Side-chain changes in a minibinder against an ester cyclase

The site on this ester cyclase posed a problem of mixed chemistry. Valines, leucines, prolines and tryptophans lay across its strands, loops and a helical stretch, interspersed with polar side chains, acidic groups and exposed backbone. A binder had to cover the oily parts without stripping water from polar groups that it could not pair. Nothing here was tested in the laboratory: the structures and the effects on binding were all computed.

The target sequence was: MSINDQSAIAKAVILRNTEEVQGKGDFDLFEELFAEDFIDHTPQPGTTPDKAGVRKLYTYIRVAFPDFRAEIHWQIAAGNRVTTYKTYYGTHEGPFLGVAPTHRKIHFETVDVMRVEDGKITDHWGVANLLSVMQQIGGWTPPADL

The starting minibinder, 66 residues long, was: MRERLRKLFSGYTNDQRYAVQNSALFYLLKNIGMDVDELIAKQKPEVTLEDLVDLMEEFIEIVESR

The two are predicted to dock like this:
């Protein structure tokens, strides 16, 4: 299998996860797309660094934002590793990061890296502009003495 | 500097410290052009007060050098 084929397969798997699992809540597809030995190298607080942890996170996100969706800005592949830059959107209808639902529309940017082997996601690293969301929902205000 | 940073963040919850970390790292990616691999290496899932102070000291140094 060529490097270009690996990259095309990896991008396709990650796109299906982003659009169908995250954006539509297709957790049967989640079970298909994630490897049983999956590792989350940047797990969210309160989750385990494995497949069960990501399922918990994705469930938590859909409770907080039932209309959660993503807009991918670009993807860059290096073999079976794909970096994705995207903006998430949602309406704050459930608890999120300690803040009760405010019914405000939110958006936040993220960059993640995922590794794909044999058509399955095996690894995740990510960073997101989470403080922006807290500010949008009124859960945080910049300190006055900054 | 470190004492001011420690006082600033000392009342923050773990969720707030994690959020500050992530937003600071995201800023470096978007506005300074730091390598994704470098940013990933700096991110911690559990962010103590001292972890955050270390990160923010480095963040300020990077931003001020530009």
């Amino acid at each position: 299998m060529s490097i270009n084929d690996q990259s095309a397969i990896a991008k396709a798997v990650i796109l299906r996860n982003t659009e169908e699992v995250q954006g539509k809540g297709d957790f049967d597809l989640f079970e298909e797309l994630f490897a049983e030995d999956f590792i989350d190298h940047t797990p969210q607080p309160g989750t385990t660094p494995d497949k069960a942890g990501v399922r918990k996170l994705y469930t938590y996100i859909r409770v907080a934002f039932p209309d959660f969706r993503a807009e991918i800005h670009w993807q860059i592949a290096a073999g079976n590793r794909v970096t994705t830059y995207k903006t998430y959107y949602g309406t704050h209808e459930g608890p999120f990061l300690g803040v009760a639902p405010t019914h405000r529309k939110i958006h936040f940017e993220t960059v993640d890296v995922m590794r794909v082997e044999d058509g399955k996601i095996t690894d995740h690293w990510g960073v997101a502009n989470l403080l922006s969301v807290m500010q949008q929902i009124g859960g945080w205000t910049p300190p006055a003495d900054l | 500097m470190r004492e001011r940073l420690r006082k600033l963040f000392s009342g923050y919850t773990n969720d707030q410290r994690y959020a500050v970390q992530n937003s600071a790292l995201f800023y470096l990616l978007k506005n300074i052009g730091m390598d994704v691999d470098e940013l990933i290496a700096k991110q911690k899932p559990e962010v103590t007060l001292e972890d955050l102070v270390d990160l923010m000291e480095e963040f300020i140094e990077i931003v001020e050098s530009r």

The binder met the target mainly through its second helix, flanked by the first and third helices and nearby loops. Each design below was made from, and compared with, the template, meaning the best design up to that point. The starting sequence was the first template.

Design 1. N22→I with K30→Y was predicted to be strongly deleterious. Both positions lay on the binder's second helix, where N22 had rested against target V127 and L130, and K30 had formed a hydrogen bond to target Y85 and a salt bridge with E109. The changes replaced an amide with a branched hydrocarbon and a flexible cation with a bulky ring. The variant could not be placed reliably on the target, and either change could have been responsible.

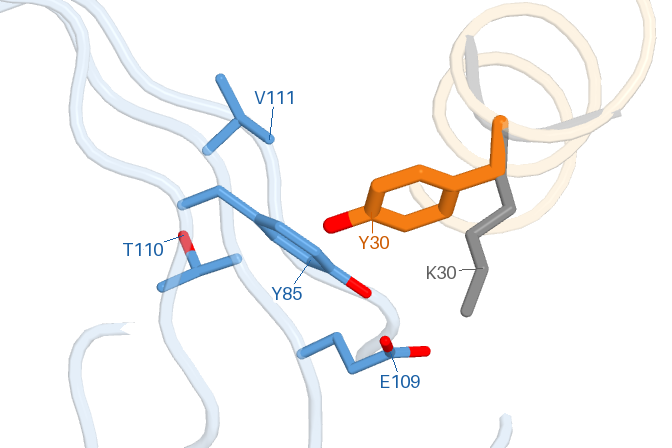
K30→Y laid onto the template's pose near target Y85, E109, T110 and V111, with the old side chain gray, the new one orange and target residues blue. Each close-up shows one of several predicted models, with close polar atoms joined by dashes; only those that persist from model to model count as bonds in the text.

Design 2. Together, Y18→S and Q43→I were predicted to diminish binding greatly. In the template, Y18 on the second helix lay against target Q44, P45 and L130, while Q43, in the loop after the third helix, touched target T42. No dependable complex emerged. Serine could cover little of the surface that a tyrosine ring had covered, a plausible cause, although this pair alone could not separate the two changes.

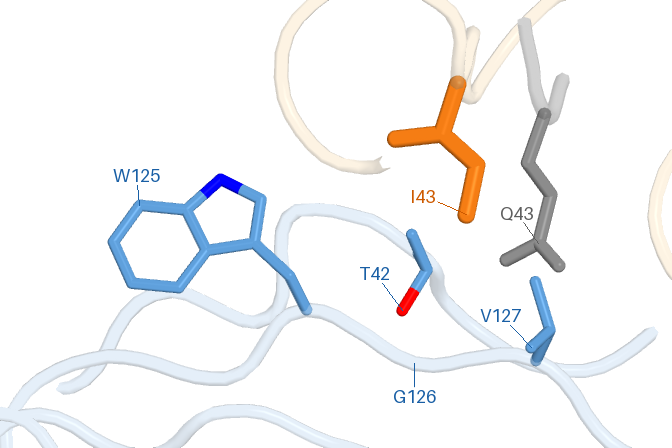
Binder Q43→I with target T42, W125, G126 and V127.

Design 3. A19→V was predicted to be deleterious. The alanine's methyl group, on the second helix, had sat against target L131 and L130. Valine kept the nonpolar character but added a branch close to the backbone, so crowding was a reasonable inference, though the variant's position was too uncertain to show a clash.

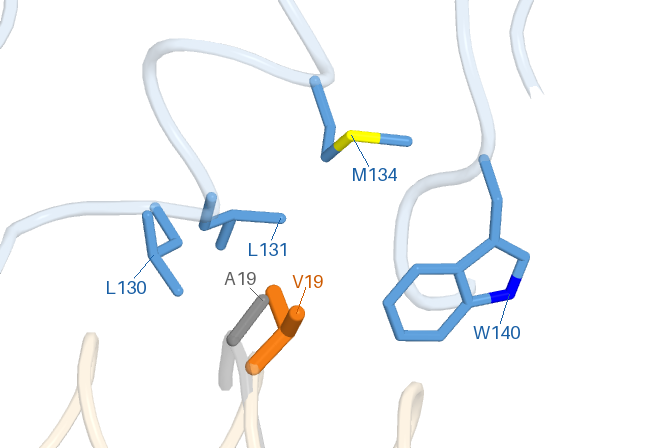
Binder A19→V beside target L130, L131, M134 and W140.

Design 4. For Y18→V, the prediction was sharply diminished binding. Tyrosine had bridged the target's Q44–P45 loop and L130, and with valine the binder found no well-defined placement. Aromatic rings often stack well against proline, and a short aliphatic group probably lacked both the flat face and the reach.

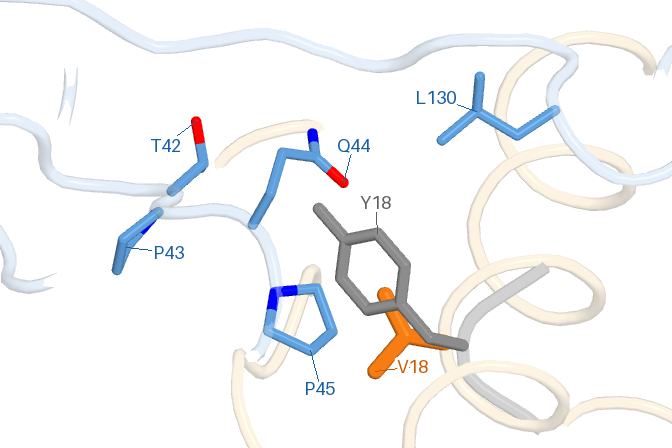
Binder Y18→V with target T42, P43, Q44, P45 and L130.

Design 5. The combination of K30→R and Q43→A was predicted to be neutral. Arginine kept the hydrogen bond to target Y85 and lay against that residue, but the salt bridge with E109 disappeared. A43 only grazed target T42 and V127. Elsewhere, binder Q16 met target W140 and binder N22 bonded to the backbone of A128, while binder Y12 lost its bond to W140 and V20 its contact with L131. Gains and losses may have cancelled, and the template was retained.

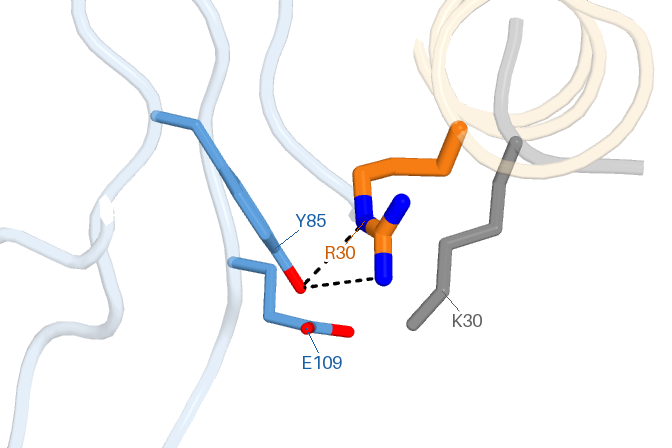
Binder K30→R next to target Y85 and E109.

Design 6. S23→A was predicted to be highly deleterious. From the middle of the second helix, serine had made hydrogen bonds to target N129 and the backbone of L131. Alanine differed only in lacking the hydroxyl, and it generally favors helices, yet no credible binding mode remained. The loss therefore most likely reflected those hydrogen bonds, which could fix the helix in register while satisfying polar groups on the target.

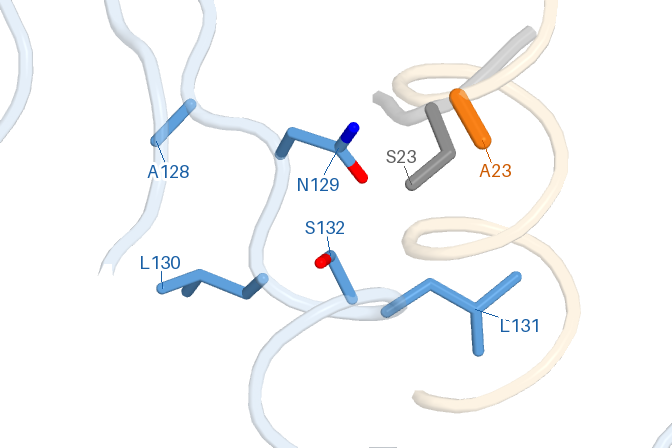
Binder S23→A with target A128, N129, L130, L131 and S132.

Design 7. On its own, Q43→I was predicted to be neutral. Isoleucine kept the loop's contact with target T42 and added V127, and binder V36 came against target V111. The added nonpolar contact brought no clear advantage and was not carried forward. This tolerance did point to Y18→S as the damaging change in design 2.

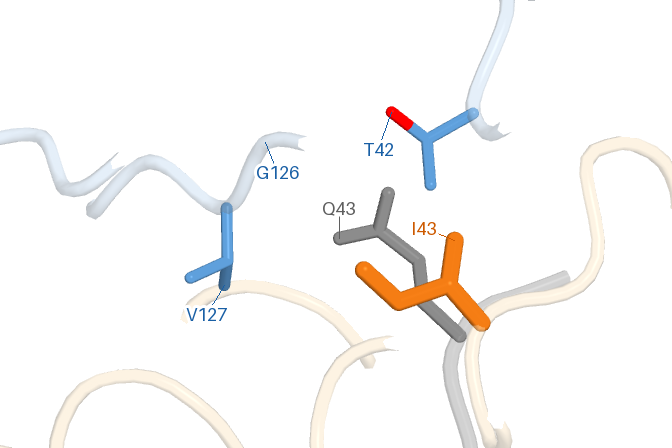
Binder Q43→I near target T42, G126 and V127.

Design 8. A19→N was predicted to diminish binding. It put a larger, polar amide where a methyl group had met target L130 and L131, and the resulting complex was poorly defined. Leucine side chains offer an amide no hydrogen bonds, so polarity may have added to the size problem suggested by valine.

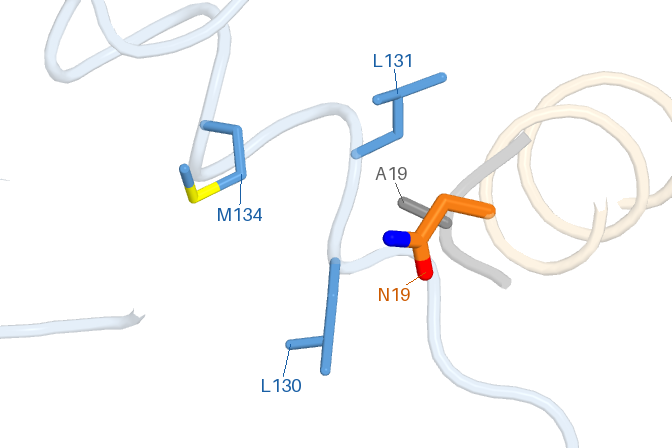
Binder A19→N beside target L130, L131 and M134.

Design 9. Pairing N22→W with Q43→L was predicted to be severely deleterious. Binder N22 had fitted against target V127 and L130, and binder Q43 against T42, but the new contacts could not be assigned. Since position 43 had accepted isoleucine, the large indole at 22 was the likelier cause, perhaps by holding the second helix away from the target. Neither change was examined alone.

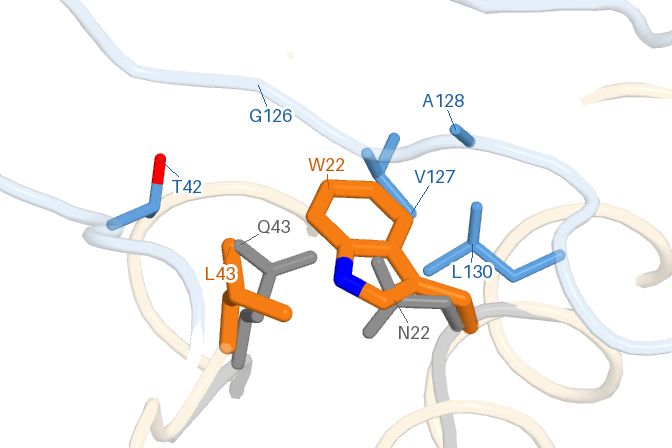
N22→W and Q43→L laid onto the template's pose, with target T42, G126, V127, A128 and L130.

Design 10. Y12→L was predicted to boost binding. In the loop between the first two helices, tyrosine had formed a hydrogen bond to target W140, whereas leucine made nonpolar contact with it. On the first helix, binder L8 exchanged target P143 for W140 and P142, and K7 reached L146. Binder A19 lost its packing against target L131, and binder D37 its salt bridge with R81. A better hydrophobic cluster around the tryptophan apparently outweighed these losses, and this design became the template.

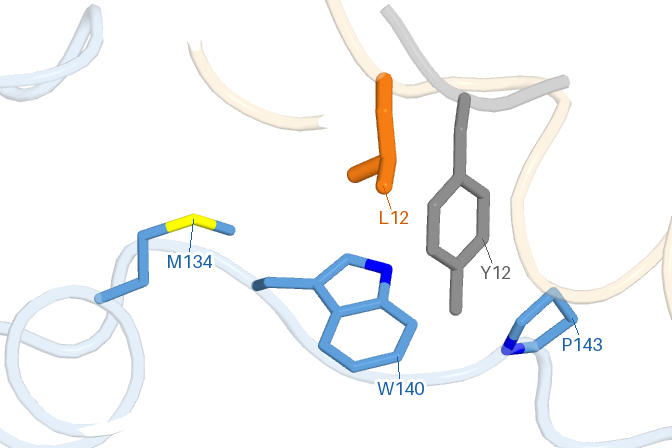
Binder Y12→L with target M134, W140 and P143.

Design 11. With Y18→I, binding was predicted to be greatly diminished. The tyrosine's contacts with target Q44, P45 and L130 gave way to an unresolved interface. Isoleucine was larger than valine and strongly hydrophobic, yet it too fell far short, suggesting that this position depended on tyrosine's shape or length, and possibly its hydroxyl.

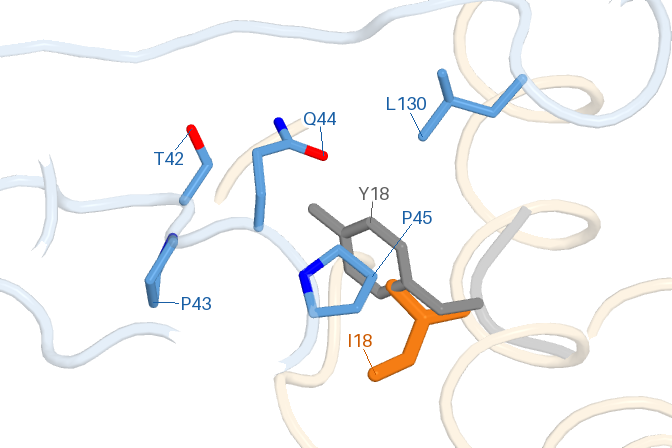
Binder Y18→I near target T42, P43, Q44, P45 and L130.

Design 12. K30→V was predicted to leave binding essentially unchanged. Lysine's hydrogen bond to target Y85 and salt bridge with E109 both vanished, and valine made no lasting contact in their place. These polar links seemed to contribute little overall, as often happens when water competes for charged groups. In hindsight, the lost lysine contacts alone were unlikely to explain design 1. The template kept K30.

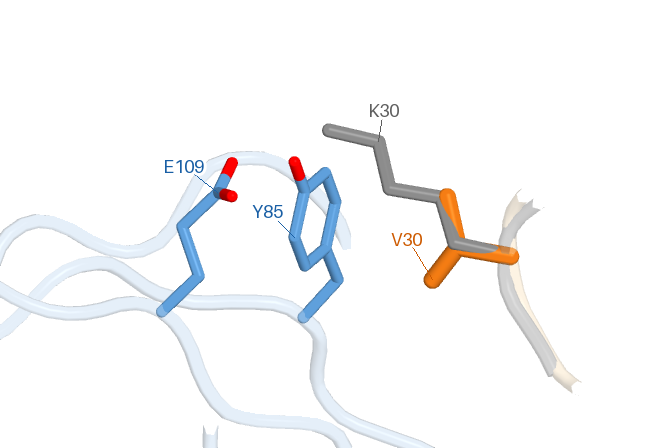
Binder K30→V with target Y85 and E109.

Design 13. I40→F was predicted to be strongly beneficial. In the template, this third-helix isoleucine touched only target W125. Phenylalanine kept that contact and extended to T42, V113, G126 and V127, so its ring probably filled a largely nonpolar space between the target's strands and loop that isoleucine had left open. Binder L39 also came against target V127, and binder Y18 gained a hydrogen bond to Q44. The template now carried L12 and F40.

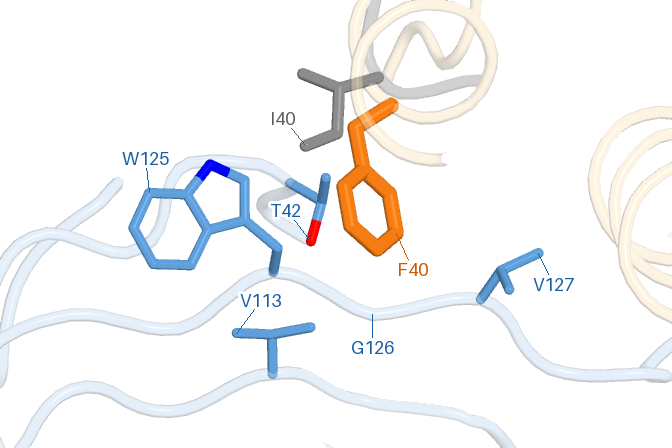
Binder I40→F among target T42, V113, W125, G126 and V127.

Design 14. R4→I and D15→L were jointly predicted to be neutral. Position 4, on the first helix, only brushed target L146 with either side chain. Early in the second helix, leucine turned aspartate's marginal approach to target P45 and L97 into real packing, while binder Y18 lost its hydrogen bond to Q44. More hydrophobic surface at these positions gave no evident net gain, and neither change was kept.

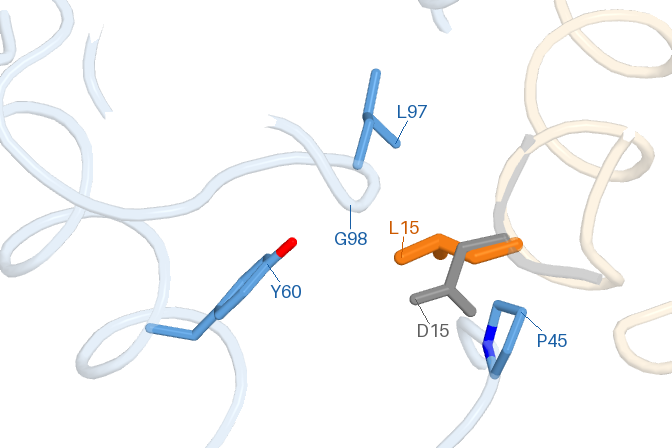
Binder D15→L with target P45, Y60, L97 and G98.

Design 15. Y18→D combined with L39→S was predicted to diminish binding severely. Binder Y18 had bonded to target Q44 and covered Q44, P45 and L130, and binder L39 had leaned on V127. Both became small polar residues, and no trustworthy arrangement was obtained. Earlier results made the loss of tyrosine a plausible explanation, perhaps worsened by a charge near nonpolar groups, but the serine's share remained unknown.

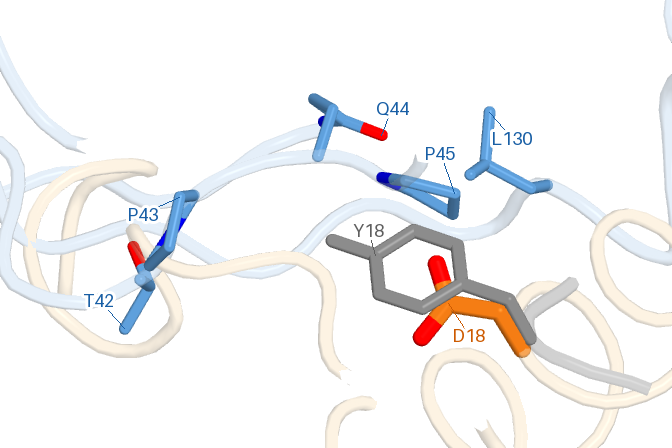
Y18→D laid onto the template's pose beside target T42, P43, Q44, P45 and L130.

Design 16. A19→N, now made in the template carrying L12 and F40, was predicted to be strongly deleterious. Here the alanine nestled against target L97 and L130, with a backbone-to-backbone hydrogen bond to L131. The asparagine variant had no settled position. Such a close approach presumably left little room for an amide, and the improvements elsewhere did not compensate.

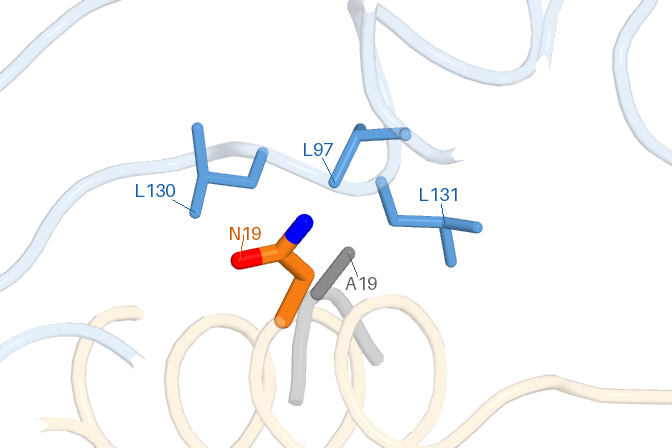
A19→N laid onto the template's pose with target L97, L130 and L131.

Design 17. A19→S was predicted to diminish binding sharply. Serine added only a hydroxyl to the methyl group that had faced target L97 and L130, yet the complex again could not be modelled with confidence. Taken with valine and asparagine, this suggested that the position needed to be both very small and nonpolar. Alanine's greater preference for helices may also have mattered.

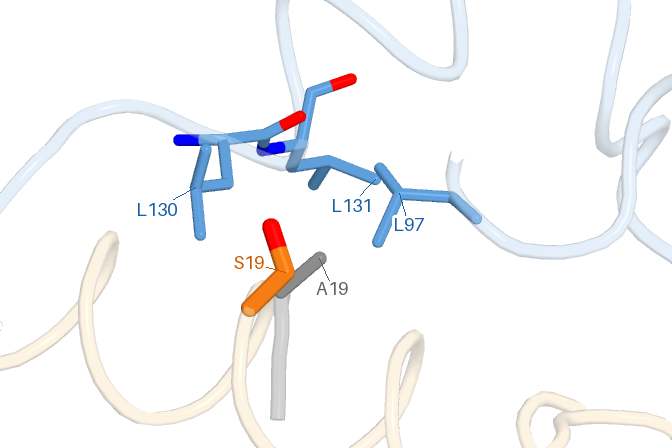
A19→S laid onto the template's pose near target L97, L130 and L131.

Design 18. V36→L with L39→V was predicted to be beneficial. On the third helix, V36 had made no persistent contact, whereas leucine lightly touched target T83, V111 and V113. The shorter valine at 39 preserved the contact with target V127, which binder Q43 now also reached, while binder Y18 lost its hydrogen bond to Q44. The helix may have settled better against the strands, but these modest shifts did not clearly explain the gain, and neither change could be credited alone. Both were kept.

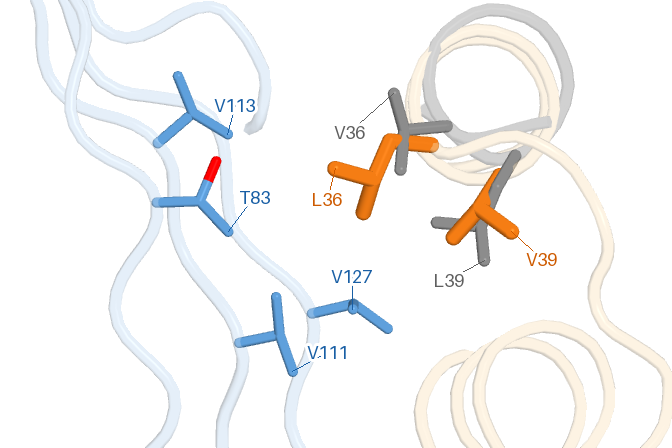
Binder V36→L and L39→V with target T83, V111, V113 and V127.

Design 18 was the best overall, carrying Y12→L, V36→L, L39→V and I40→F. It was predicted to bind far better than the starting design, and its interface was modelled with confidence.

Its sequence was: MRERLRKLFSGLTNDQRYAVQNSALFYLLKNIGMDLDEVFAKQKPEVTLEDLVDLMEEFIEIVESR

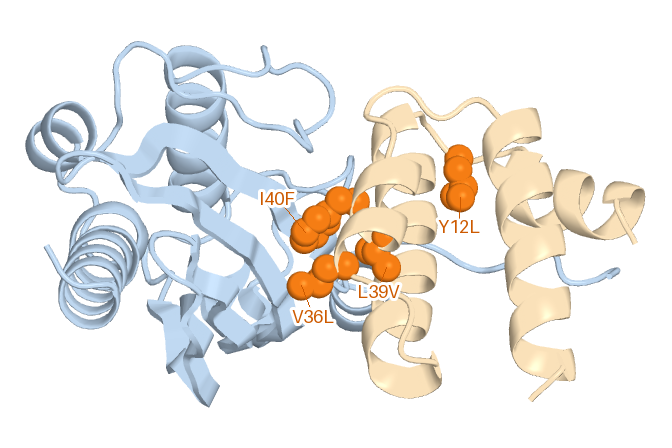
The whole final complex, with the target pale blue, the binder pale orange and side chains that differ from the start shown as orange spheres.

The predictions favored a closely fitted second helix at the center of the interface. That meant tyrosine at binder position 18 across target Q44, P45 and L130, alanine at 19 against L97 and L130, and serine at 23 bonding to N129 and the neighboring backbone. Binder N22, which bonded to the backbone of target A128, seemed worth keeping, although it was only changed in pairs. Binder F26 and L29 covered the target's strands but were never varied.

On either side, the predictions favored nonpolar side chains shaped to the surface: above all phenylalanine at binder position 40 against target W125 and its neighbors, along with leucine at 12 beside target W140 and the pairing of leucine at 36 with valine at 39. Binder positions 4, 15, 30 and 43 accepted some changes without benefit, so an added contact or a lost salt bridge was by itself a poor guide. The changes to avoid, on these predictions, were replacing the ring at 18 with a smaller side chain, adding bulk or polarity at 19, removing the hydroxyl at 23 and, less certainly, putting a bulky hydrophobic group at 22.